# Designing a nanobody against a thioredoxin

The target is thioredoxin from Candidatus Saccharibacteria bacterium, possibly a single domain of it: MKLVILYRPLSEHGSKTEEFMREYRRIYPESKIEVIEIDTREGMAMASLYDVVQYPAILALRTDGSVADIWQGDNFPLMQEVLATTRT

The starting binder is a nanobody, numbered sequentially along its chain: EVQLLESGGGLVQPGGSLRLSCAASGRTLSDYSVGWFRQAPGKGREFVATITSGTGRPYYGDSVKGRFTISRDNSKNTAYLQMNSLRAEDTAVYYCAATLLILLSSSSSKLYDYWGQGTQVTVSS

Here is the predicted structure of the unmutated complex.
Amino acid sequence: MKLVILYRPLSEHGSKTEEFMREYRRIYPESKIEVIEIDTREGMAMASLYDVVQYPAILALRTDGSVADIWQGDNFPLMQEVLATTRT
Amino acid sequence: EVQLLESGGGLVQPGGSLRLSCAASGRTLSDYSVGWFRQAPGKGREFVATITSGTGRPYYGDSVKGRFTISRDNSKNTAYLQMNSLRAEDTAVYYCAATLLILLSSSSSKLYDYWGQGTQVTVSS
Repeated sequence: MKLVILYRPLSEHGSKTEEFMREYRRIYPESKIEVIEIDTREGMAMASLYDVVQYPAILALRTDGSVADIWQGDNFPLMQEVLATTRT
Repeated sequence: EVQLLESGGGLVQPGGSLRLSCAASGRTLSDYSVGWFRQAPGKGREFVATITSGTGRPYYGDSVKGRFTISRDNSKNTAYLQMNSLRAEDTAVYYCAATLLILLSSSSSKLYDYWGQGTQVTVSS
């Protein structure tokens, strides 16, 4: 299981997204967290592929690349919600 | 913690080339994404390039794309920035930085945890 983070660093939610990544790494020090800025070619391609339309977005991907869950928009997920998904 | 030391800076004429090195100690660099940033006098810090951990996937700032190449040699615990076709506007102090995050298309310096002290590159005729 890996996380993919799509966000804007200088946006209203940029700092809380970075805090989320820091906390997740503290719990899982060896975790794979991929980071993509939305306003890049790679970010727009990823958003189109997974139909992400609100930011920040957090994708939980299984090892085969399938989607376990997606969180996006104003309702930034609790750590417990993400951990419940990534532990499986 | 990882400690980073840049080298390879110097004075070069426009159109010339330099290769910067970022030597790591304390930890193996293969687990880290490595980035290069630069700061010219009187300006803010500018993103140059990043290469992901492992075998490495590079990502470049628009101002250096096509001229600079980031690479890594994990057996030497070192990352490199090959700078070709140098211009006066490339004059800056260049810093390497490292993080455990996988930075596929990120230019944010806030994501990097460890920083070198910098090496001066001066492009002047």

All structures and outcomes here, including any effect on binding, are computed rather than measured.

1. What does the mutation Leu111→Met do in the binder's CDR3 loop? It scores below the starting design, which remains the incumbent, the best design so far. Leu111 rests against Glu18 on a target helix, and methionine keeps that contact while also reaching the target's Met21. The added reach brings no benefit, perhaps because a flexible chain costs more to hold in place than branched leucine.

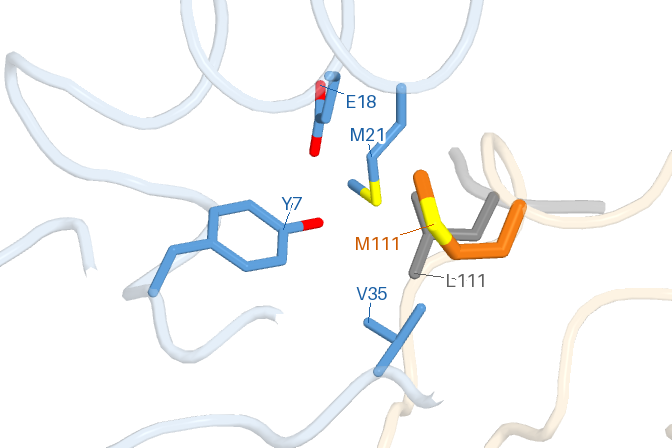
Leu111→Met near the target's Tyr7, Glu18, Met21 and Val35, with the old side chain gray, the new one orange and target residues blue. Each close-up shows one of several predicted models, with close polar atoms joined by dashes; the text follows the consensus of the predictions, so the two can differ.

2. How does Thr99→Ser, early in CDR3, compare? The calculation has no real preference, so Thr99 stays. Both residues only graze the target's Arg25. Serine keeps the hydroxyl and drops a methyl group, which appears to contribute little here.

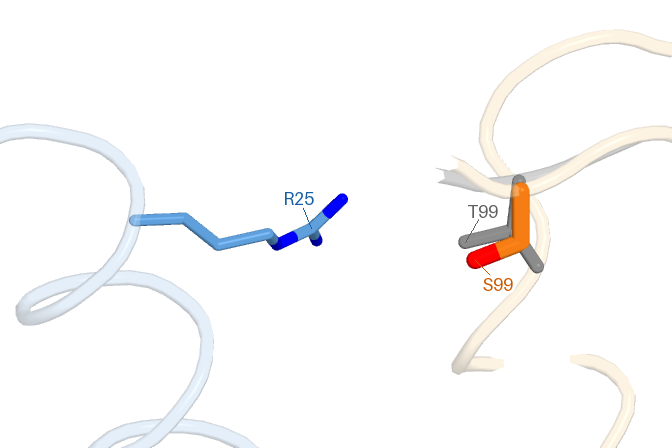
Thr99→Ser beside the target's Arg25.

3. What follows from Tyr59→Arg in CDR2? The design scores about level with the incumbent and is not kept. The tyrosine lies against the target's Glu42, whereas arginine forms a salt bridge with it, and the binder's Leu111 picks up the target's Met21. An exposed charge pair competes with water, which may make it worth no more than the ring contact it replaces.

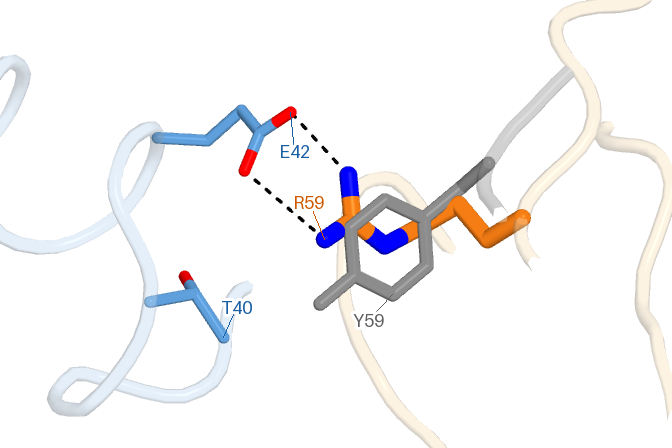
Tyr59→Arg near the target's Thr40 and Glu42.

4. How does Leu111→Phe fare? It is strongly disfavored by the calculation. Leucine sits against the target's Glu18, but with phenylalanine the binder can no longer be placed reliably. Taken with step 1, this suggests a space that suits leucine better than a longer or bulkier side chain.

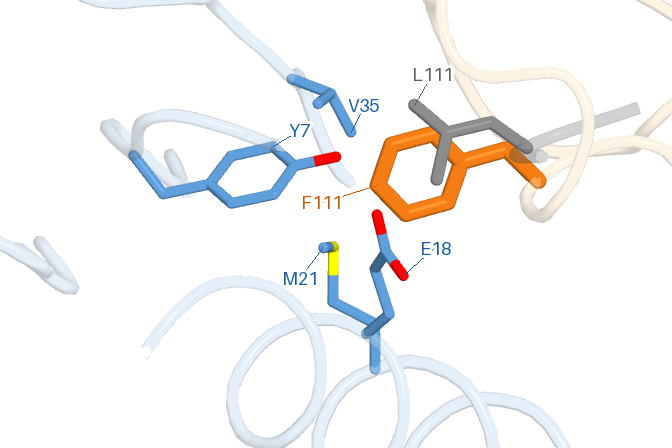
Leu111→Phe with the target's Tyr7, Glu18, Met21 and Val35.

5. What is the effect of Ser107→Pro in CDR3? It scores below the incumbent. Ser107 hydrogen-bonds to the target's Glu37 through both backbone and side chain, while proline, with neither an amide hydrogen nor a hydroxyl, merely brushes it. The binder's Ser105 and Ser106 also lose hydrogen bonds to Glu37. New links from the binder's Arg57 to Glu42 and Thr99 to Arg25 apparently cannot make up for the disrupted network.

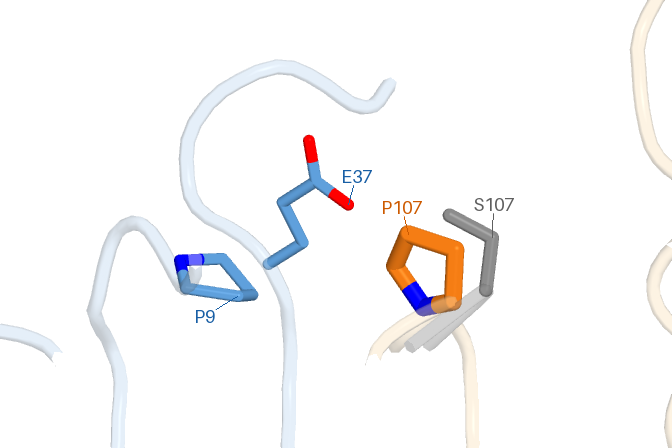
Ser107→Pro beside the target's Pro9 and Glu37.

6. Where does the double mutation Leu103→Tyr/Leu104→Ala leave the design? It scores far below the incumbent, and the modelled binding position becomes uncertain. Both leucines lie along a target strand: Leu103 touches Val35, and Leu104 covers Glu34 and Ile36 while pairing its backbone with Val35. Tyrosine could crowd the strand and alanine could leave it uncovered, but this step cannot separate the two.

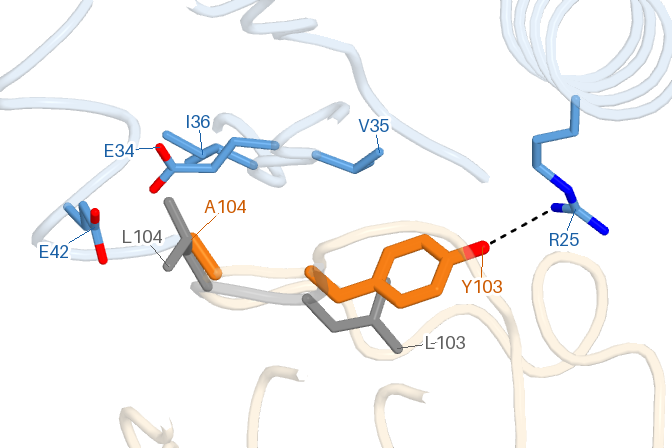
Leu103→Tyr/Leu104→Ala with the target's Glu34, Val35 and Ile36.

7. What does Leu100→Thr bring to CDR3? It is favored by the calculation and becomes the incumbent. Leu100 has only glancing contact with the target's Arg25 and Pro29. Threonine stays loosely in touch with Arg25, and the binder's neighboring Thr99 now hydrogen-bonds to that arginine. A small polar residue may suit this charged edge better than a poorly buried leucine.

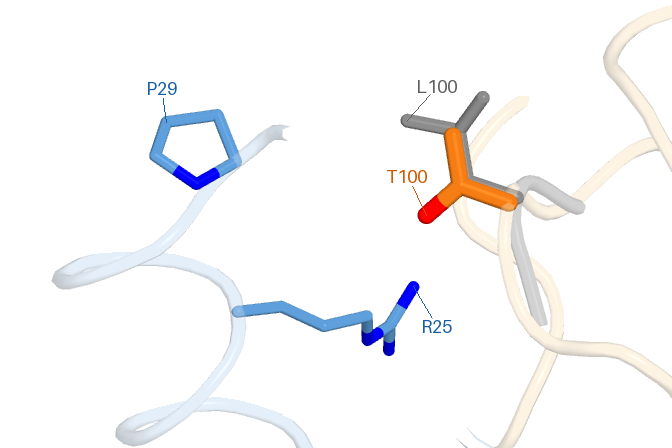
Leu100→Thr near the target's Arg25 and Pro29.

8. With Thr100 in place, what comes of Leu103→Ile? It scores above the incumbent and is carried forward. Both isomers rest on the target's Val35, so the contacts do not explain the difference. Isoleucine branches close to the backbone and tends to prefer an extended shape, which could help this part of CDR3 lie alongside the target strand.

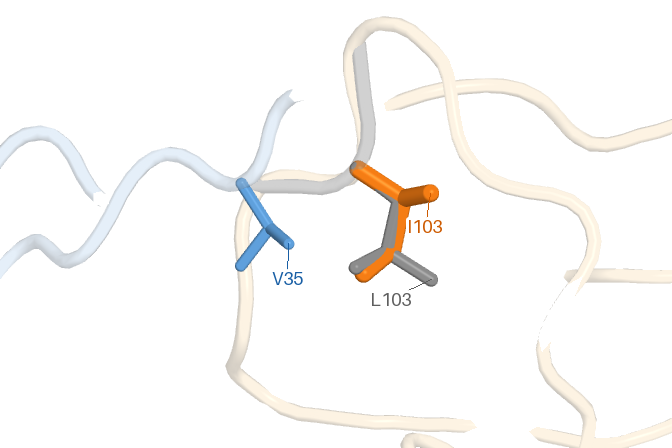
Leu103→Ile against the target's Val35.

9. How is Leu101→Phe received? The calculation favors it, and Phe101 joins the incumbent. Leucine here lies between the target's helix residues Met21 and Arg25 and its strand residues Ile33 and Val35. The ring keeps all of these and adds Arg22, to which the backbone of the binder's Lys110 now hydrogen-bonds. A broad, flat side chain probably fills this patch more completely.

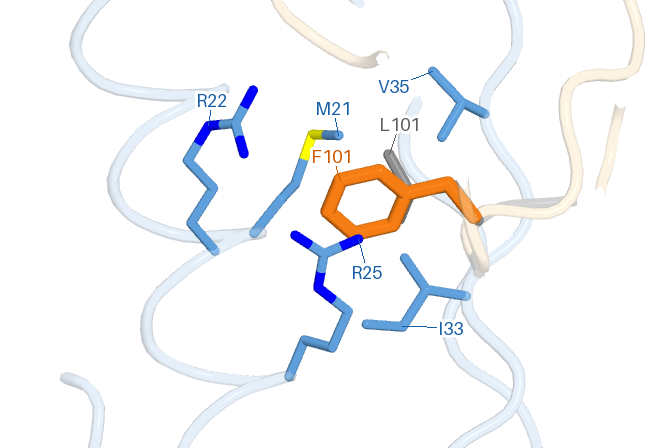
Leu101→Phe among the target's Met21, Arg22, Arg25, Ile33 and Val35.

10. What happens with Ser108→Asn/Lys110→Arg, both in CDR3? The pair scores above the incumbent, and both mutations are kept. Asn108 retains serine's contact with the target's Pro9 and its hydrogen bond to Glu18, and adds a bond to Tyr7. Arg110 keeps the backbone bond to Arg22 while gaining a salt bridge with Glu18 and a hydrogen bond to the Pro9 backbone. In CDR2, Tyr59 settles against the target's Glu42 as Arg57 loses its salt bridge there. The richer polar network plausibly explains the gain, though neither mutation can be credited alone.

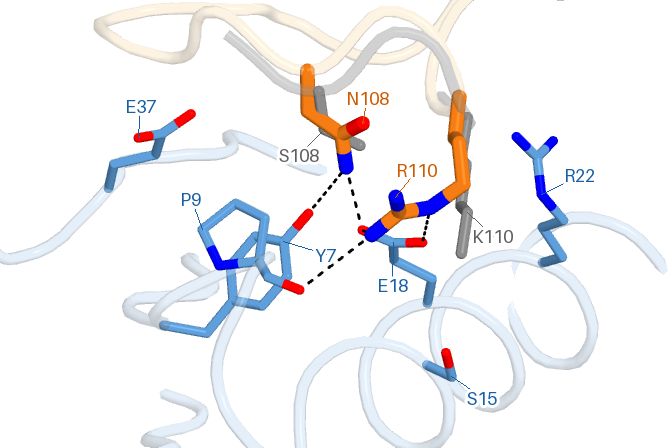
Ser108→Asn/Lys110→Arg with the target's Tyr7, Pro9, Glu18 and Arg22.

11. What difference does Ser105→Thr make in CDR3? It is disfavored by the calculation, and serine stays. Threonine preserves the backbone pairing with the target's Val35 and Glu37 and the contacts with Thr40 and Glu42, and it adds a hydrogen bond to the Glu37 backbone. However, the binder's Tyr59 loses touch with Glu42. The extra methyl may crowd this corner, but the contacts give no clear cause.

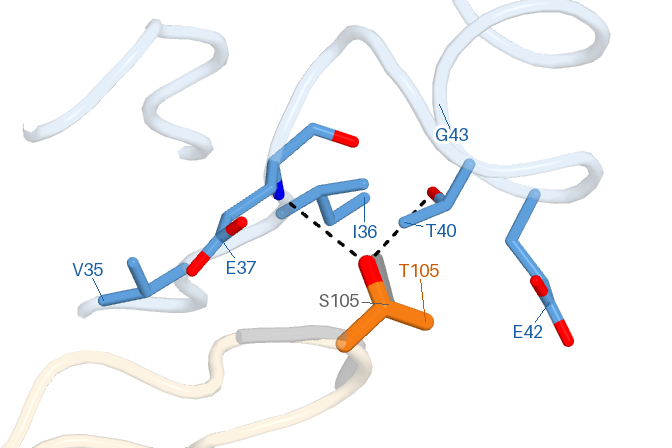
Ser105→Thr near the target's Val35, Glu37, Thr40 and Glu42.

12. How does the design respond to Phe101→Thr? It scores far below the incumbent. Threonine still meets the target's Ile33 and Val35 but gives up Met21, Arg22 and Arg25, and the binder's Ile103 comes away from Val35. A short, polar side chain seems unable to span the gap from strand to helix.

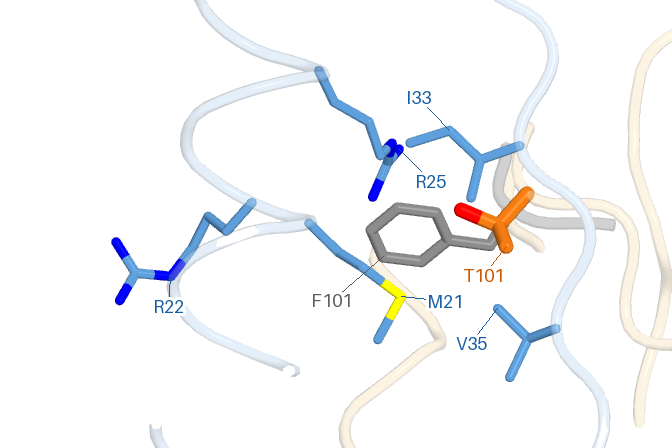
Phe101→Thr with the target's Met21, Arg22, Arg25, Ile33 and Val35.

13. What about Arg57→His in CDR2? The calculation rates it much the same as the incumbent, so Arg57 remains. Either residue only skims the target's Glu42, and a new contact between the binder's Ile102 and the target's Ile33 makes no evident difference. Position 57 appears to carry little of the interface.

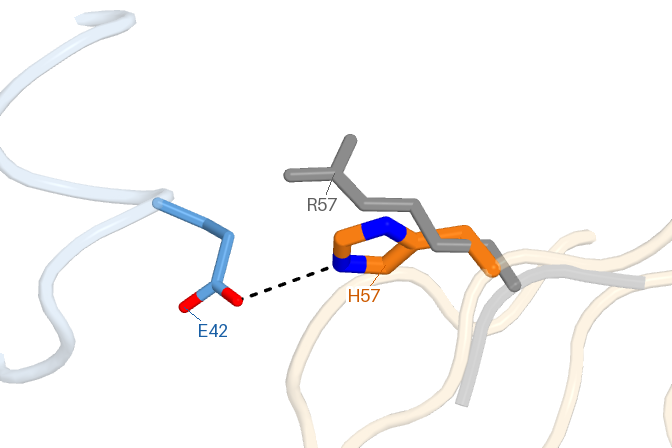
Arg57→His beside the target's Glu42.

14. What does Phe101→Leu do in the present background? This reversal of step 9 is disfavored by the calculation. Leucine holds the target's Met21, Arg25, Ile33 and Val35 but misses Arg22. The binder's Ile102 also loses Lys32, and Leu111 loses Val35, suggesting that the ring helps seat the surrounding loop.

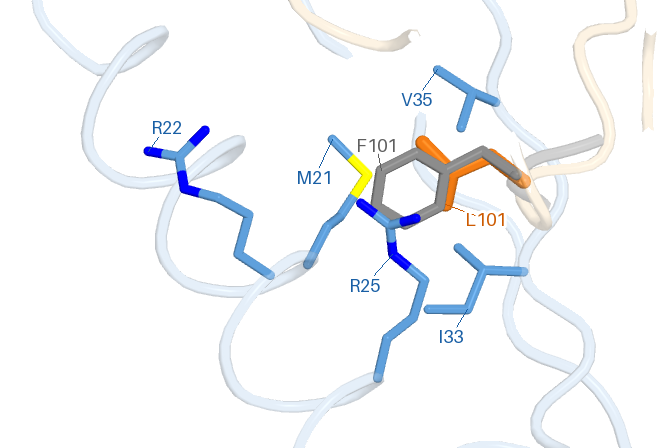
Phe101→Leu among the target's Met21, Arg22, Arg25, Ile33 and Val35.

15. And how does Ile103→Leu turn out? It scores below the incumbent, in agreement with step 8. The side chain still touches the target's Val35, but the binder's Ser105 loses its backbone bond to that residue, and Leu111 shifts from Val35 toward Met21. Despite new polar links to the target's Glu37 and Glu42, the pattern fits the idea that isoleucine steadies the strand pairing.

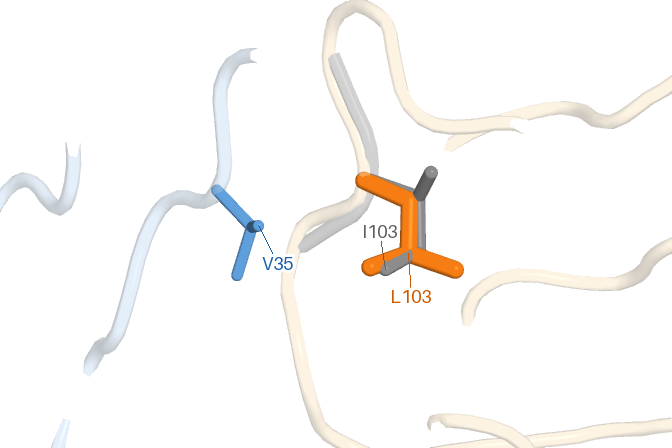
Ile103→Leu against the target's Val35.

16. What results from combining Arg57→Ser/Phe101→Leu? The calculation disfavors the pair. Ser57 gives up arginine's marginal contact with the target's Glu42, and Leu101 again misses Arg22, with the same losses at Lys32 and Val35 as in step 14. That step shows the leucine is enough to set the design back, and serine does not rescue it.

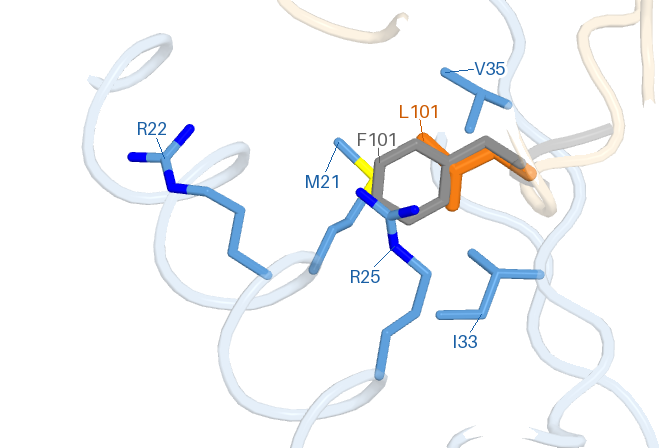
The Phe101→Leu mutation of this pair, with the target's Met21, Arg22, Arg25, Ile33 and Val35.

17. Where does Phe101→Tyr/Leu111→Ser stand? It scores below the incumbent. Tyrosine keeps most of the ring's contacts, trading the one with the target's Arg22 for a hydrogen bond to that residue's backbone. Leu111 lies against Glu18 and Val35, whereas serine scarcely reaches Tyr7 and Val35, and the binder's Ser105 loses its backbone bond to Val35. Lost nonpolar bulk at 111 is a plausible cause, but tyrosine is not tested alone.

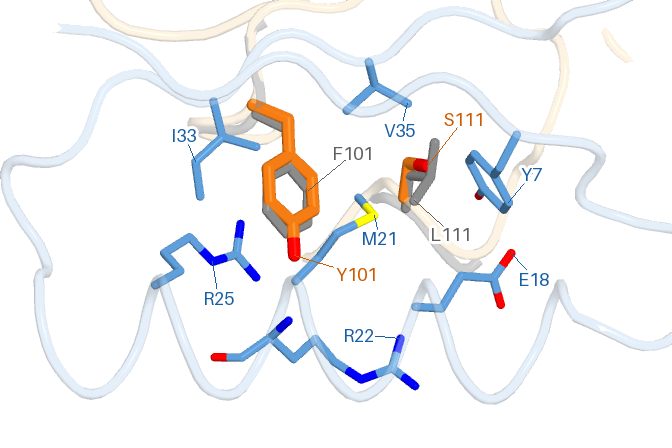
Phe101→Tyr/Leu111→Ser with the target's Tyr7, Glu18, Met21, Arg22, Arg25 and Val35.

18. What is the outcome of Asp113→Phe, late in CDR3? It is heavily disfavored by the calculation. Aspartate forms a salt bridge with the target's Arg25, while phenylalanine can only lean against it. The binder's Phe101 also loses Arg22, and Tyr59 loses Glu42. Unlike the charge pair offered in step 3, this one appears important, perhaps because it holds Arg25 in place beside Phe101.

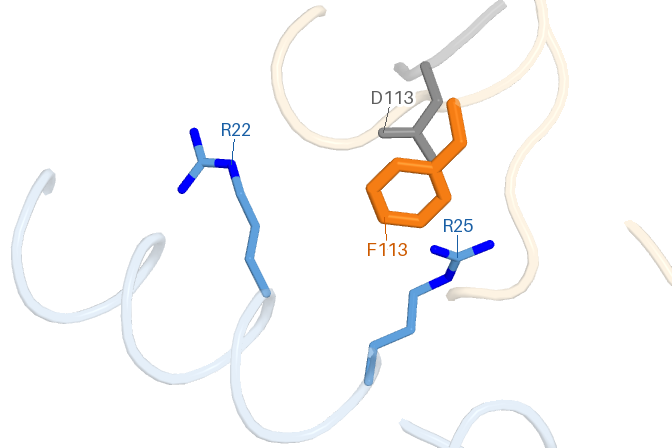
Asp113→Phe near the target's Arg22 and Arg25.

The best design overall is the incumbent from step 10, carrying Leu100→Thr/Leu101→Phe/Leu103→Ile/Ser108→Asn/Lys110→Arg. It scores far above the start, and its interface is predicted with confidence.

Its sequence is: EVQLLESGGGLVQPGGSLRLSCAASGRTLSDYSVGWFRQAPGKGREFVATITSGTGRPYYGDSVKGRFTISRDNSKNTAYLQMNSLRAEDTAVYYCAATTFIILSSSNSRLYDYWGQGTQVTVSS

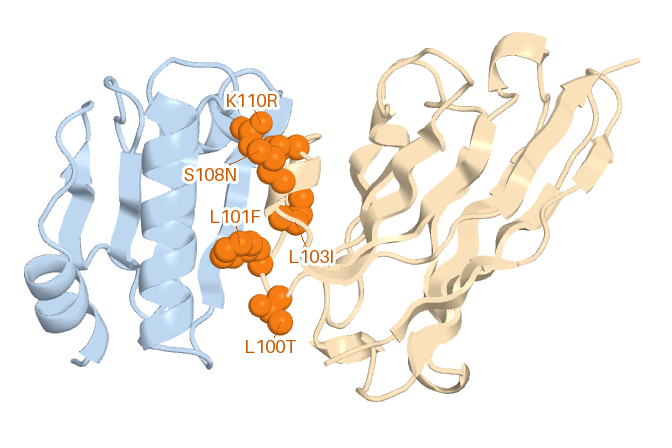
The final complex, with the target pale blue, the binder pale orange and the side chains that differ from the start as orange spheres.

For this target, the predictions favor an extended CDR3 whose backbone, from Ile102 to Ser105, pairs with the target strand running from Ile33 to Glu37. Nonpolar side chains cover that strand, with isoleucine preferred to leucine at binder position 103. Position 101 does best with phenylalanine, which spans strand and helix, and position 111 with a medium-sized leucine.

Around this core, the predictions favor polar partners. The binder's serines at 105 to 107 serve the target's Glu37 and Thr40, while Asn108 and Arg110 together engage Tyr7, Pro9 and Glu18. The target's Arg25 is best met by an acidic residue at 113, with Thr99 and Thr100 both hydrogen-bonding to it in the final model. The single mutations tried at CDR2 positions 57 and 59 make little difference.

The calculation argues against shrinking position 101, enlarging 105 or 111, putting proline at 107, making the tyrosine and alanine swap at 103 and 104, or replacing the charge at 113 with a ring.